Our target is a YhcH/YjgK/YiaL family protein: MELVQYKDAVIARDIQHPALKKVVDYLKTHDVSQDEKGTHSVSDDFFYNVIEMETTDEEHRVWESHRDYYDVHVLFEGKERISYNFLSNMNLEDYVKEEDWQQMSGHSMFDIHFTPGAILLLDPNDAHKTGLKVDQAQDIRKIVFKVRL

We start from this nanobody, numbered sequentially along its chain: QVQLVESGGGLVQPGGSLRLSCAASGFTSKHQPIVAQGWFRQAPGQGLEAVAAIRVVIGKTYYADSVKGRFTISRDNSKNTLYLQMNSLRAEDTAVYYCAASTEPYDWDPNGDYYWGQGTLVTVSS

This is the structural model for those sequences.
């Protein structure tokens, strides 16, 4: 995983992962903040989902990982708690190729209190549970970029 | 342009049956197809309640405990239509039933990111 601060002061040369650099470069040249809810395709290997939801309790969310695409999370409105662990520490279910989706169970190693101005890259080894409330349930608006491995 | 259109609601006596349908259209993105569809309901003065859902590819189903054994969710992939067969209906099943679709395969939580239908009223009374 890679977590960076993205504001006017974030410089692309401080980014290690090429997929994160690709998203940051895209954000510098495209204003996605007002895009409609749903999927927006940039190319066969690069797309993003605009997501509007209310954050919720742990029992209503699932642990997940992906194999075909990197996730790059950008929060535009609200606060989101994201639970994290290494994939190797989780009890895995079967991978579903058509959805690029693997569910699992386990415990959080740590939680990220995600806010606007941060960008989070998750790779296939990064187990995550998203859409969790920080303190209270609240509406969030976020974009998840998908970059093909 | 995503549309979900419910039908099949109405008035039925306790112990009766109804079949709800939801026709879906406008889902054209190959990057993020519909991965789950299902039903929520809202009784008068209550919040949304998850009823049943189905994973489109793998066919795995979810049912709320209150409807398990009485309701059956199914999908006709050739018609892009979702069904809810409701048997042994009870007065407490009276609600507006909403079809919903998700591009994410998480558990069927009413606070998630869904496309929504307009709702269809089911009334169970003598």
């Amino acid at each position: 995983m890679e977590l960076v601060q993205y504001k006017d002061a974030v410089i692309a040369r401080d980014i290690q992962h090429p997929a994160l650099k690709k998203v940051v470069d895209y954000l510098k040249t495209h204003d996605v903040s007002q895009d409609e809810k749903g999927t927006h395709s940039v190319s066969d290997d690069f797309f993003y989902n605009v997501i509007e939801m209310e954050t919720t309790d742990e029992e209503h969310r699932v642990w997940e990982s992906h194999r075909d695409y990197y996730d790059v999370h950008v929060l535009f409105e609200g606060k989101e708690r994201i639970s994290y662990n290494f994939l190797s520490n989780m009890n895995l279910e079967d991978y579903v190729k058509e959805e690029d989706w693997q569910q699992m169970s386990g415990h959080s190693m740590f939680d990220i209190h995600f806010t606007p101005g941060a960008i989070l890259l998750l790779d296939p080894n990064d187990a995550h549970k998203t859409g969790l409330k920080v303190d209270q349930a609240q509406d969030i608006r976020k974009i998840v970029f998908k970059v093909r491995l | 342009q995503v549309q979900l259109v419910e039908s099949g609601g109405g008035l039925v006596q306790p112990g009766g049956s109804l079949r709800l349908s939801c026709a879906a259209s406008g889902f054209t993105s190959k990057h993020q197809p519909i991965v789950a569809q299902g039903w929520f309901r809202q009784a008068p003065g209550q919040g949304l309640e998850a009823v049943a859902a189905i994973r489109v590819v793998i066919g795995k189903t979810y049912y709320a405990d209150s409807v398990k054994g009485r309701f059956t969710i199914s999908r006709d992939n050739s018609k892009n239509t979702l069904y809810l067969q409701m048997n042994s209906l009870r007065a407490e099943d009276t609600a507006v039933y909403y079809c919903a679709a998700s591009t994410e395969p998480y558990d069927w939580d009413p606070n998630g990111d869904y496309y929504w239908g307009q709702g269809t009223l089911v009334t169970v009374s003598s």

Every structure and binding outcome here is predicted by computation rather than measured.

## Candidate 1

Pro105Ala + Asn111Ser + Asp113Glu + Tyr115Phe likely disfavors complex formation, and by a wide margin. All four replacements sit in CDR3. Originally, binder Pro105 rests on target Trp101, Asn111 pairs backbones with target Glu54, Asp113 forms a salt bridge with target Lys37, and Tyr115 grazes target Gly38. Afterward the binder cannot be placed reliably, and we cannot single out a culprit. The starting design remains our best so far, the incumbent.

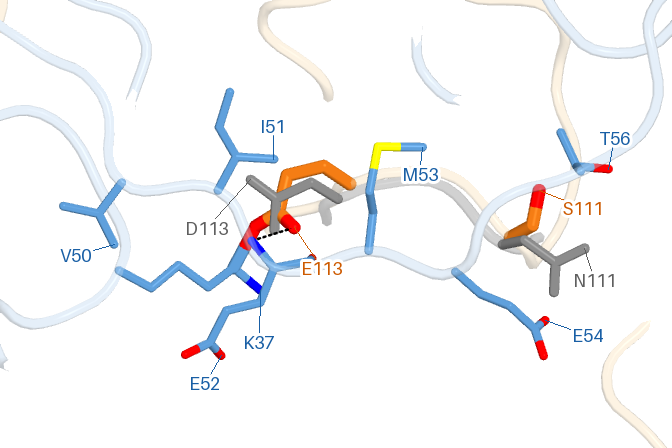
Asp113Glu + Asn111Ser near target Lys37, Ile51 and Glu54, with old side chains gray, new ones orange and target residues blue. The close-ups each come from a single predicted structure, whose polar contacts are dashed; the text counts only contacts that most of the models share.

## Candidate 2

For the binder carrying Gln32Val, predicted association is disfavored relative to the incumbent. In CDR1, Gln32 lies against target Thr39 and Asn49; with valine, no dependable arrangement emerges. A short, branched hydrocarbon may suit these polar neighbors poorly, and we keep glutamine.

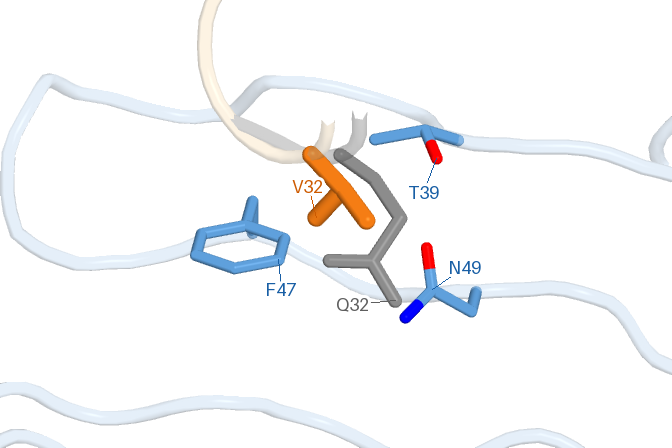
Gln32Val beside target Thr39, Phe47 and Asn49.

## Candidate 3

Now Val35Ile: predicted binding holds steady. Either side chain at this CDR1 position leans on target Glu99, which binder Val57 now reaches too. The extra carbon seems merely tolerated, so the incumbent stays.

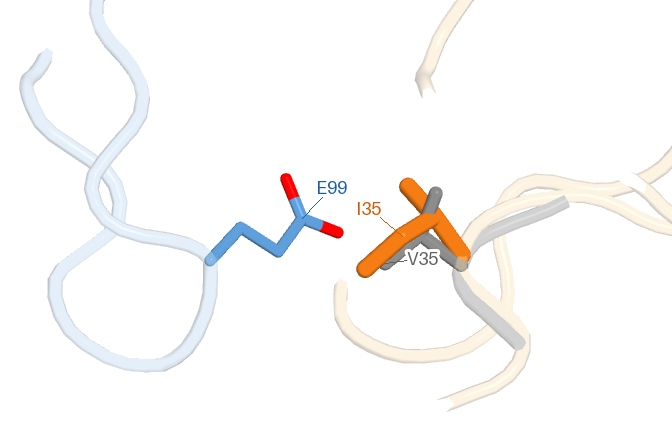
Val35Ile beside target Glu99.

## Candidate 4

Pro33Arg likely favors complex formation. This CDR1 proline has no lasting contact, whereas arginine brushes target Glu98, bringing positive charge toward an acidic patch. Elsewhere, binder Gln1 and Ser29 gain hydrogen bonds to target Glu36 and Ser41, respectively. Binder His31 moves its hydrogen bond from the backbone of target Ser43 to that of Asp44, and Gln32 leaves target Asn49. Either charge or a resettled loop could explain the gain. This becomes the incumbent.

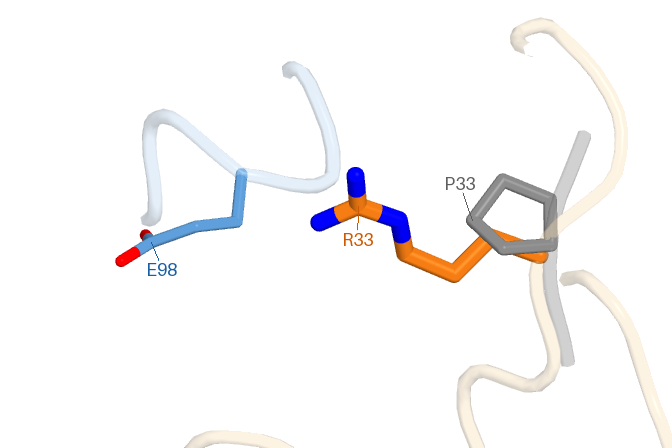
Pro33Arg beside target Glu98.

## Candidate 5

With Val35Ile + Val57Tyr + Ile58Val + Tyr114Leu, predicted association is favored over the incumbent. Binder position 35 stays against target Glu99. In CDR2, Tyr57 meets target Glu98, where valine met Glu99 as well, and position 58 stays on target Val96. In CDR3, Leu114 preserves a hydrogen bond to target Lys37, made through the binder's backbone. Binder Pro105 picks up target Glu99, while Tyr115 loses target Gly38. We cannot divide the credit from this comparison, and all four replacements carry forward.

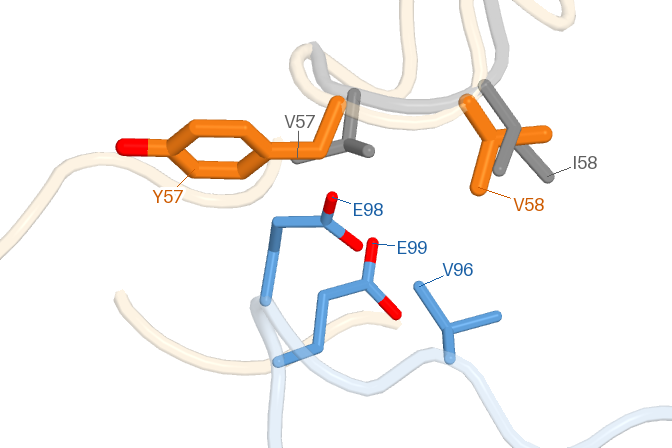
Val57Tyr + Ile58Val near target Val96, Glu98 and Glu99.

## Candidate 6

Next, Lys30Arg + His31Met + Tyr57His + Asp109Ser: modeled binding deteriorates. In CDR1, Arg30 keeps the salt bridge to target Asp44 but loses lysine's packing. Met31 still lies against target Phe47, but gives up histidine's hydrogen bonds to target Ser41 and Asp44, and binder Ser29 loses its bond too. His57 touches target Glu98 and Glu99, while Ser109 drops faint CDR3 contacts with target Thr56 and His60. The lost hydrogen bonds are a plausible cause, though not isolated. We keep none of these.

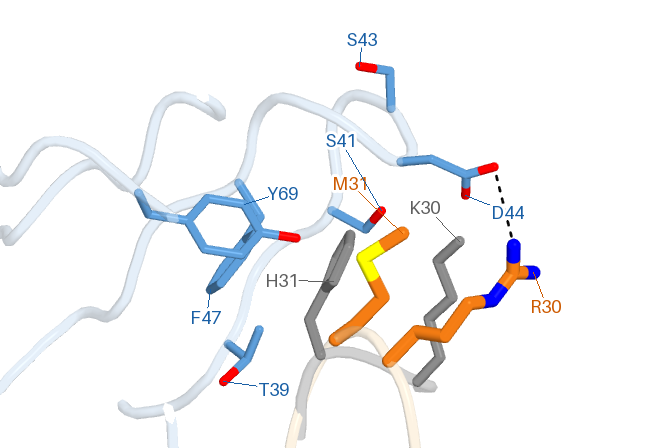
His31Met + Lys30Arg near target Ser41, Asp44 and Phe47.

## Candidate 7

Asp107Leu likely promotes complex formation. Neither side chain at this CDR3 position holds a steady contact with the target, but binder Glu104 gains a salt bridge to target Arg61 and settles against target Trp101. The benefit therefore looks indirect: removing a nearby negative charge may let the loop sit differently. Leu107 joins the incumbent.

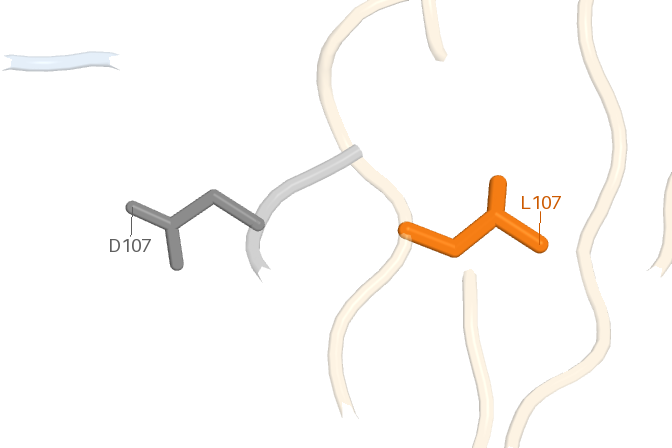
Asp107Leu with the old binder overlaid on the new pose and no target residue near enough to draw.

## Candidate 8

For the binder carrying Val58Ile, expected association is on par with the incumbent. Both aliphatic side chains meet target Val96, so the earlier shortening at this CDR2 position probably contributes little. We retain valine.

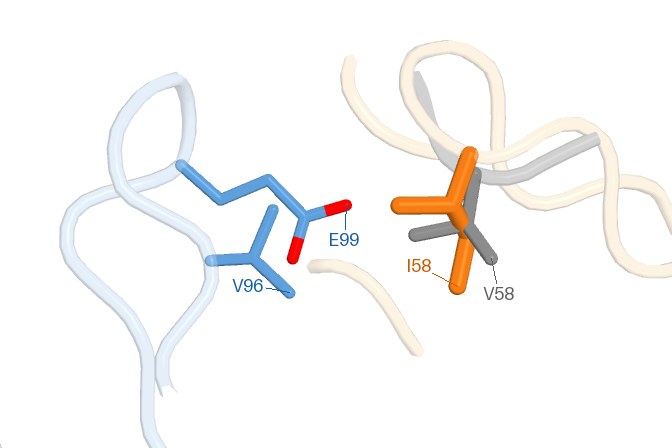
Val58Ile near target Val96 and Glu99.

## Candidate 9

Take Lys30His + Tyr57Lys + Pro105Thr + Asp113Gln: predicted binding deteriorates sharply. In the incumbent, Lys30 and Asp113 form salt bridges with target Asp44 and Lys37, while Tyr57 and Pro105 together cover target Glu98, Glu99 and Trp101. The candidate has no trustworthy placement. Removing charged partners while changing that packing may be too much, and the incumbent stands.

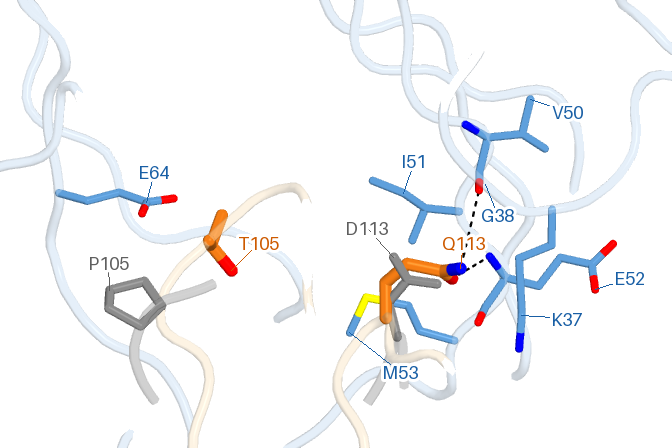
Asp113Gln + Pro105Thr with target Lys37, Ile51, Glu52 and Glu64.

## Candidate 10

Pro105Leu likely disfavors complex formation. Leucine keeps proline's contact with target Trp101 but loses Glu99. Binder Tyr106 gains contact with target Arg61 and a hydrogen bond to target Glu64, yet binder Glu104 loses both its salt bridge and its packing. Proline's rigid ring may help arrange this part of CDR3, and it stays.

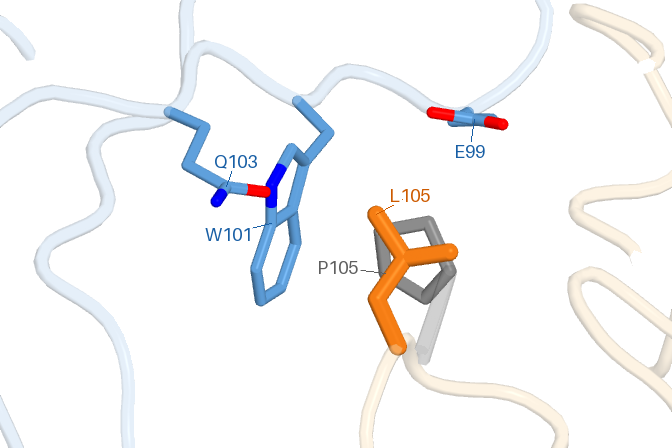
Pro105Leu near target Glu99, Trp101 and Gln103.

## Candidate 11

With Gln32Asn, computed association roughly matches the incumbent's. The shorter amide still touches target Thr39 and adds a hydrogen bond to it. Binder Tyr106 reaches target Arg61, but Glu104 loses its salt bridge there, and binder Asp113 loses its hydrogen bond to the backbone of target Glu52. Gains and losses may cancel; glutamine remains.

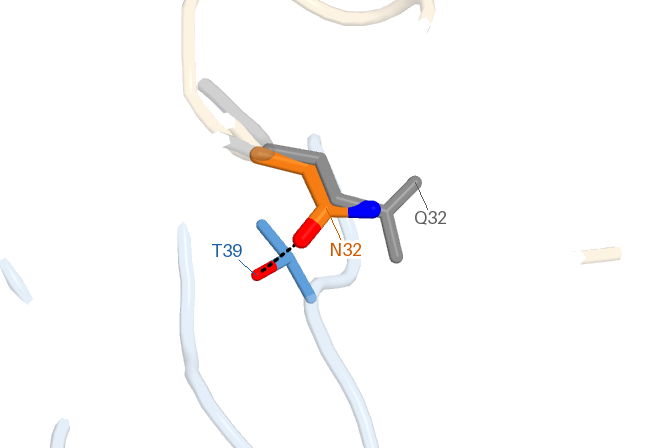
Gln32Asn beside target Thr39.

## Candidate 12

Now His31Arg + Glu104Asn + Pro105Asp + Asp113Asn: expected binding falls steeply. No reliable complex emerges, so we can reason only from the old contacts. These replacements remove the histidine bonded to target Ser41 and Asp44, neutralize the partners of target Arg61 and Lys37, and put an acid where proline meets target Glu99. Any could hurt, and none carries forward.

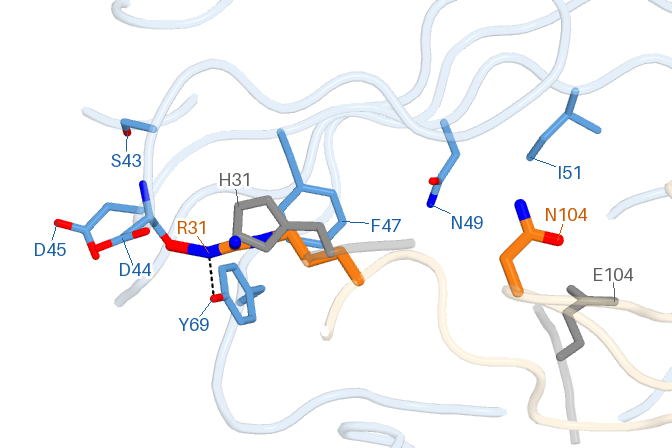
His31Arg + Glu104Asn with target Asp44, Phe47 and Ile51.

## Candidate 13

Pro105His likely works against complex formation. Histidine keeps proline's contacts with target Glu99 and Trp101 and hydrogen bonds to both. Other CDR3 contacts appear, although binder Arg55 stops packing against target Glu99, and binder Glu104 leaves target Trp101. The contacts alone don't explain the decline. As with leucine, losing proline's backbone constraint may matter, and we keep the incumbent.

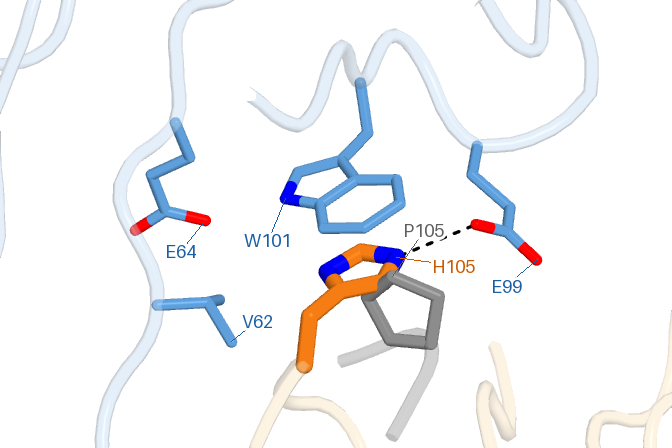
Pro105His near target Val62, Glu64, Glu99 and Trp101.

## Candidate 14

For the binder carrying Tyr106Ile, predicted association is level with the incumbent. This CDR3 side chain stays on target Val62 and adds Trp101. Perhaps offsetting that, binder Glu104 loses its salt bridge and Asp113 its hydrogen bond to target Glu52. Tyrosine stays.

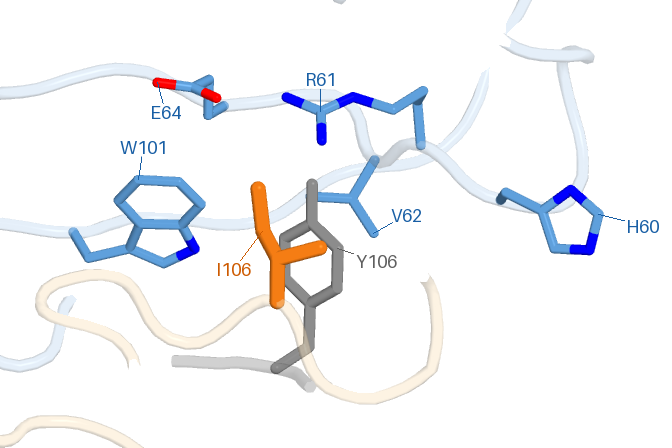
Tyr106Ile near target Arg61, Val62 and Trp101.

## Candidate 15

Consider Tyr57Val: modeled binding weakens. Both residues touch target Glu98 and Glu99, and binder Asp109 even gains target His60, so the contacts offer no clear reason. Tyrosine's broad ring may cover the patch better. This reversal suggests that Tyr57 contributes to candidate 5's gain, and we keep it.

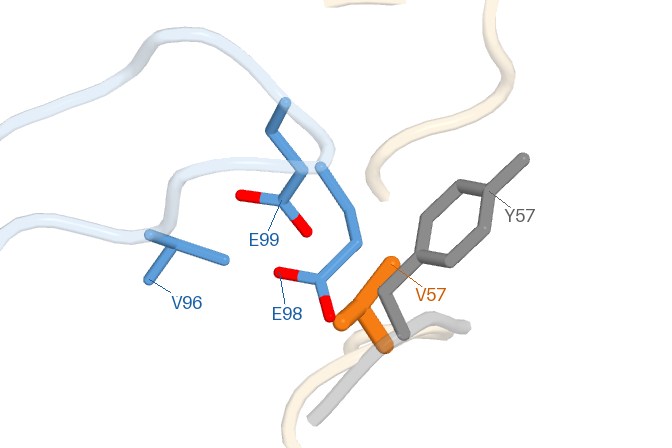
Tyr57Val near target Val96, Glu98 and Glu99.

## Candidate 16

Arg33Leu + Tyr57Met + Tyr106Pro + Leu114Asp likely disfavors complex formation strongly. In the incumbent, Arg33 hydrogen bonds to the backbone of target Glu98; leucine only skims that patch. Met57 keeps tyrosine's partners, Pro106 trades target Val62 for Arg61, and Asp114 lies against target Lys37 with its backbone bond intact. Elsewhere, binder Asp113 loses its salt bridge to that lysine, Asn111 its backbone pairing with target Glu54, and Arg55 its packing against target Glu99. The disturbance seems widespread, and the incumbent stays.

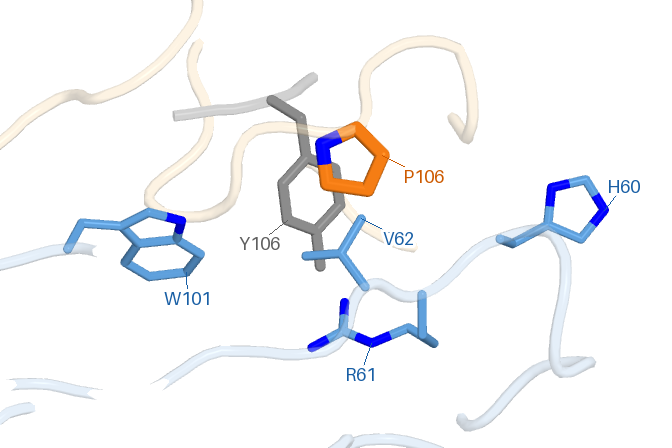
Tyr106Pro near target His60, Arg61, Val62 and Trp101.

## What this target wants

Our best design is candidate 7, carrying Pro33Arg + Val35Ile + Val57Tyr + Ile58Val + Asp107Leu + Tyr114Leu. It is predicted to bind far better than the start, with a confidently modeled interface.

Here is its sequence: QVQLVESGGGLVQPGGSLRLSCAASGFTSKHQRIIAQGWFRQAPGQGLEAVAAIRVYVGKTYYADSVKGRFTISRDNSKNTLYLQMNSLRAEDTAVYYCAASTEPYLWDPNGDLYWGQGTLVTVSS

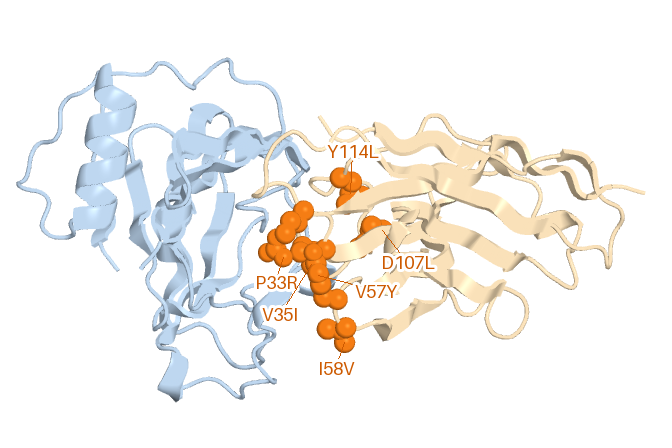
The whole final complex, with the target pale blue, the binder pale orange and side chains that differ from the start as orange spheres.

In CDR1, the predictions favor a polar face: Ser29, Lys30 and His31 toward target Ser41 and Asp44, an amide at 32 against target Thr39, and arginine at 33 toward target Glu98. In CDR2, Arg55 pairs with target Glu99, and tyrosine is preferred over valine at 57. Binder positions 35 and 58 accept valine or isoleucine.

In CDR3, they favor proline at 105 against target Trp101 and leucine over aspartate at 107, while 106 accepts tyrosine or isoleucine. Binder Asn111 and Leu114 supply backbone hydrogen bonds, and Asp113 supplies an acid for target Lys37, though none is tested alone. The salt bridge from binder Glu104 appears dispensable.

The predictions argue against valine at 32, against leucine or histidine at 105 even when contacts are added, and against changing several of the binder's polar anchors at once.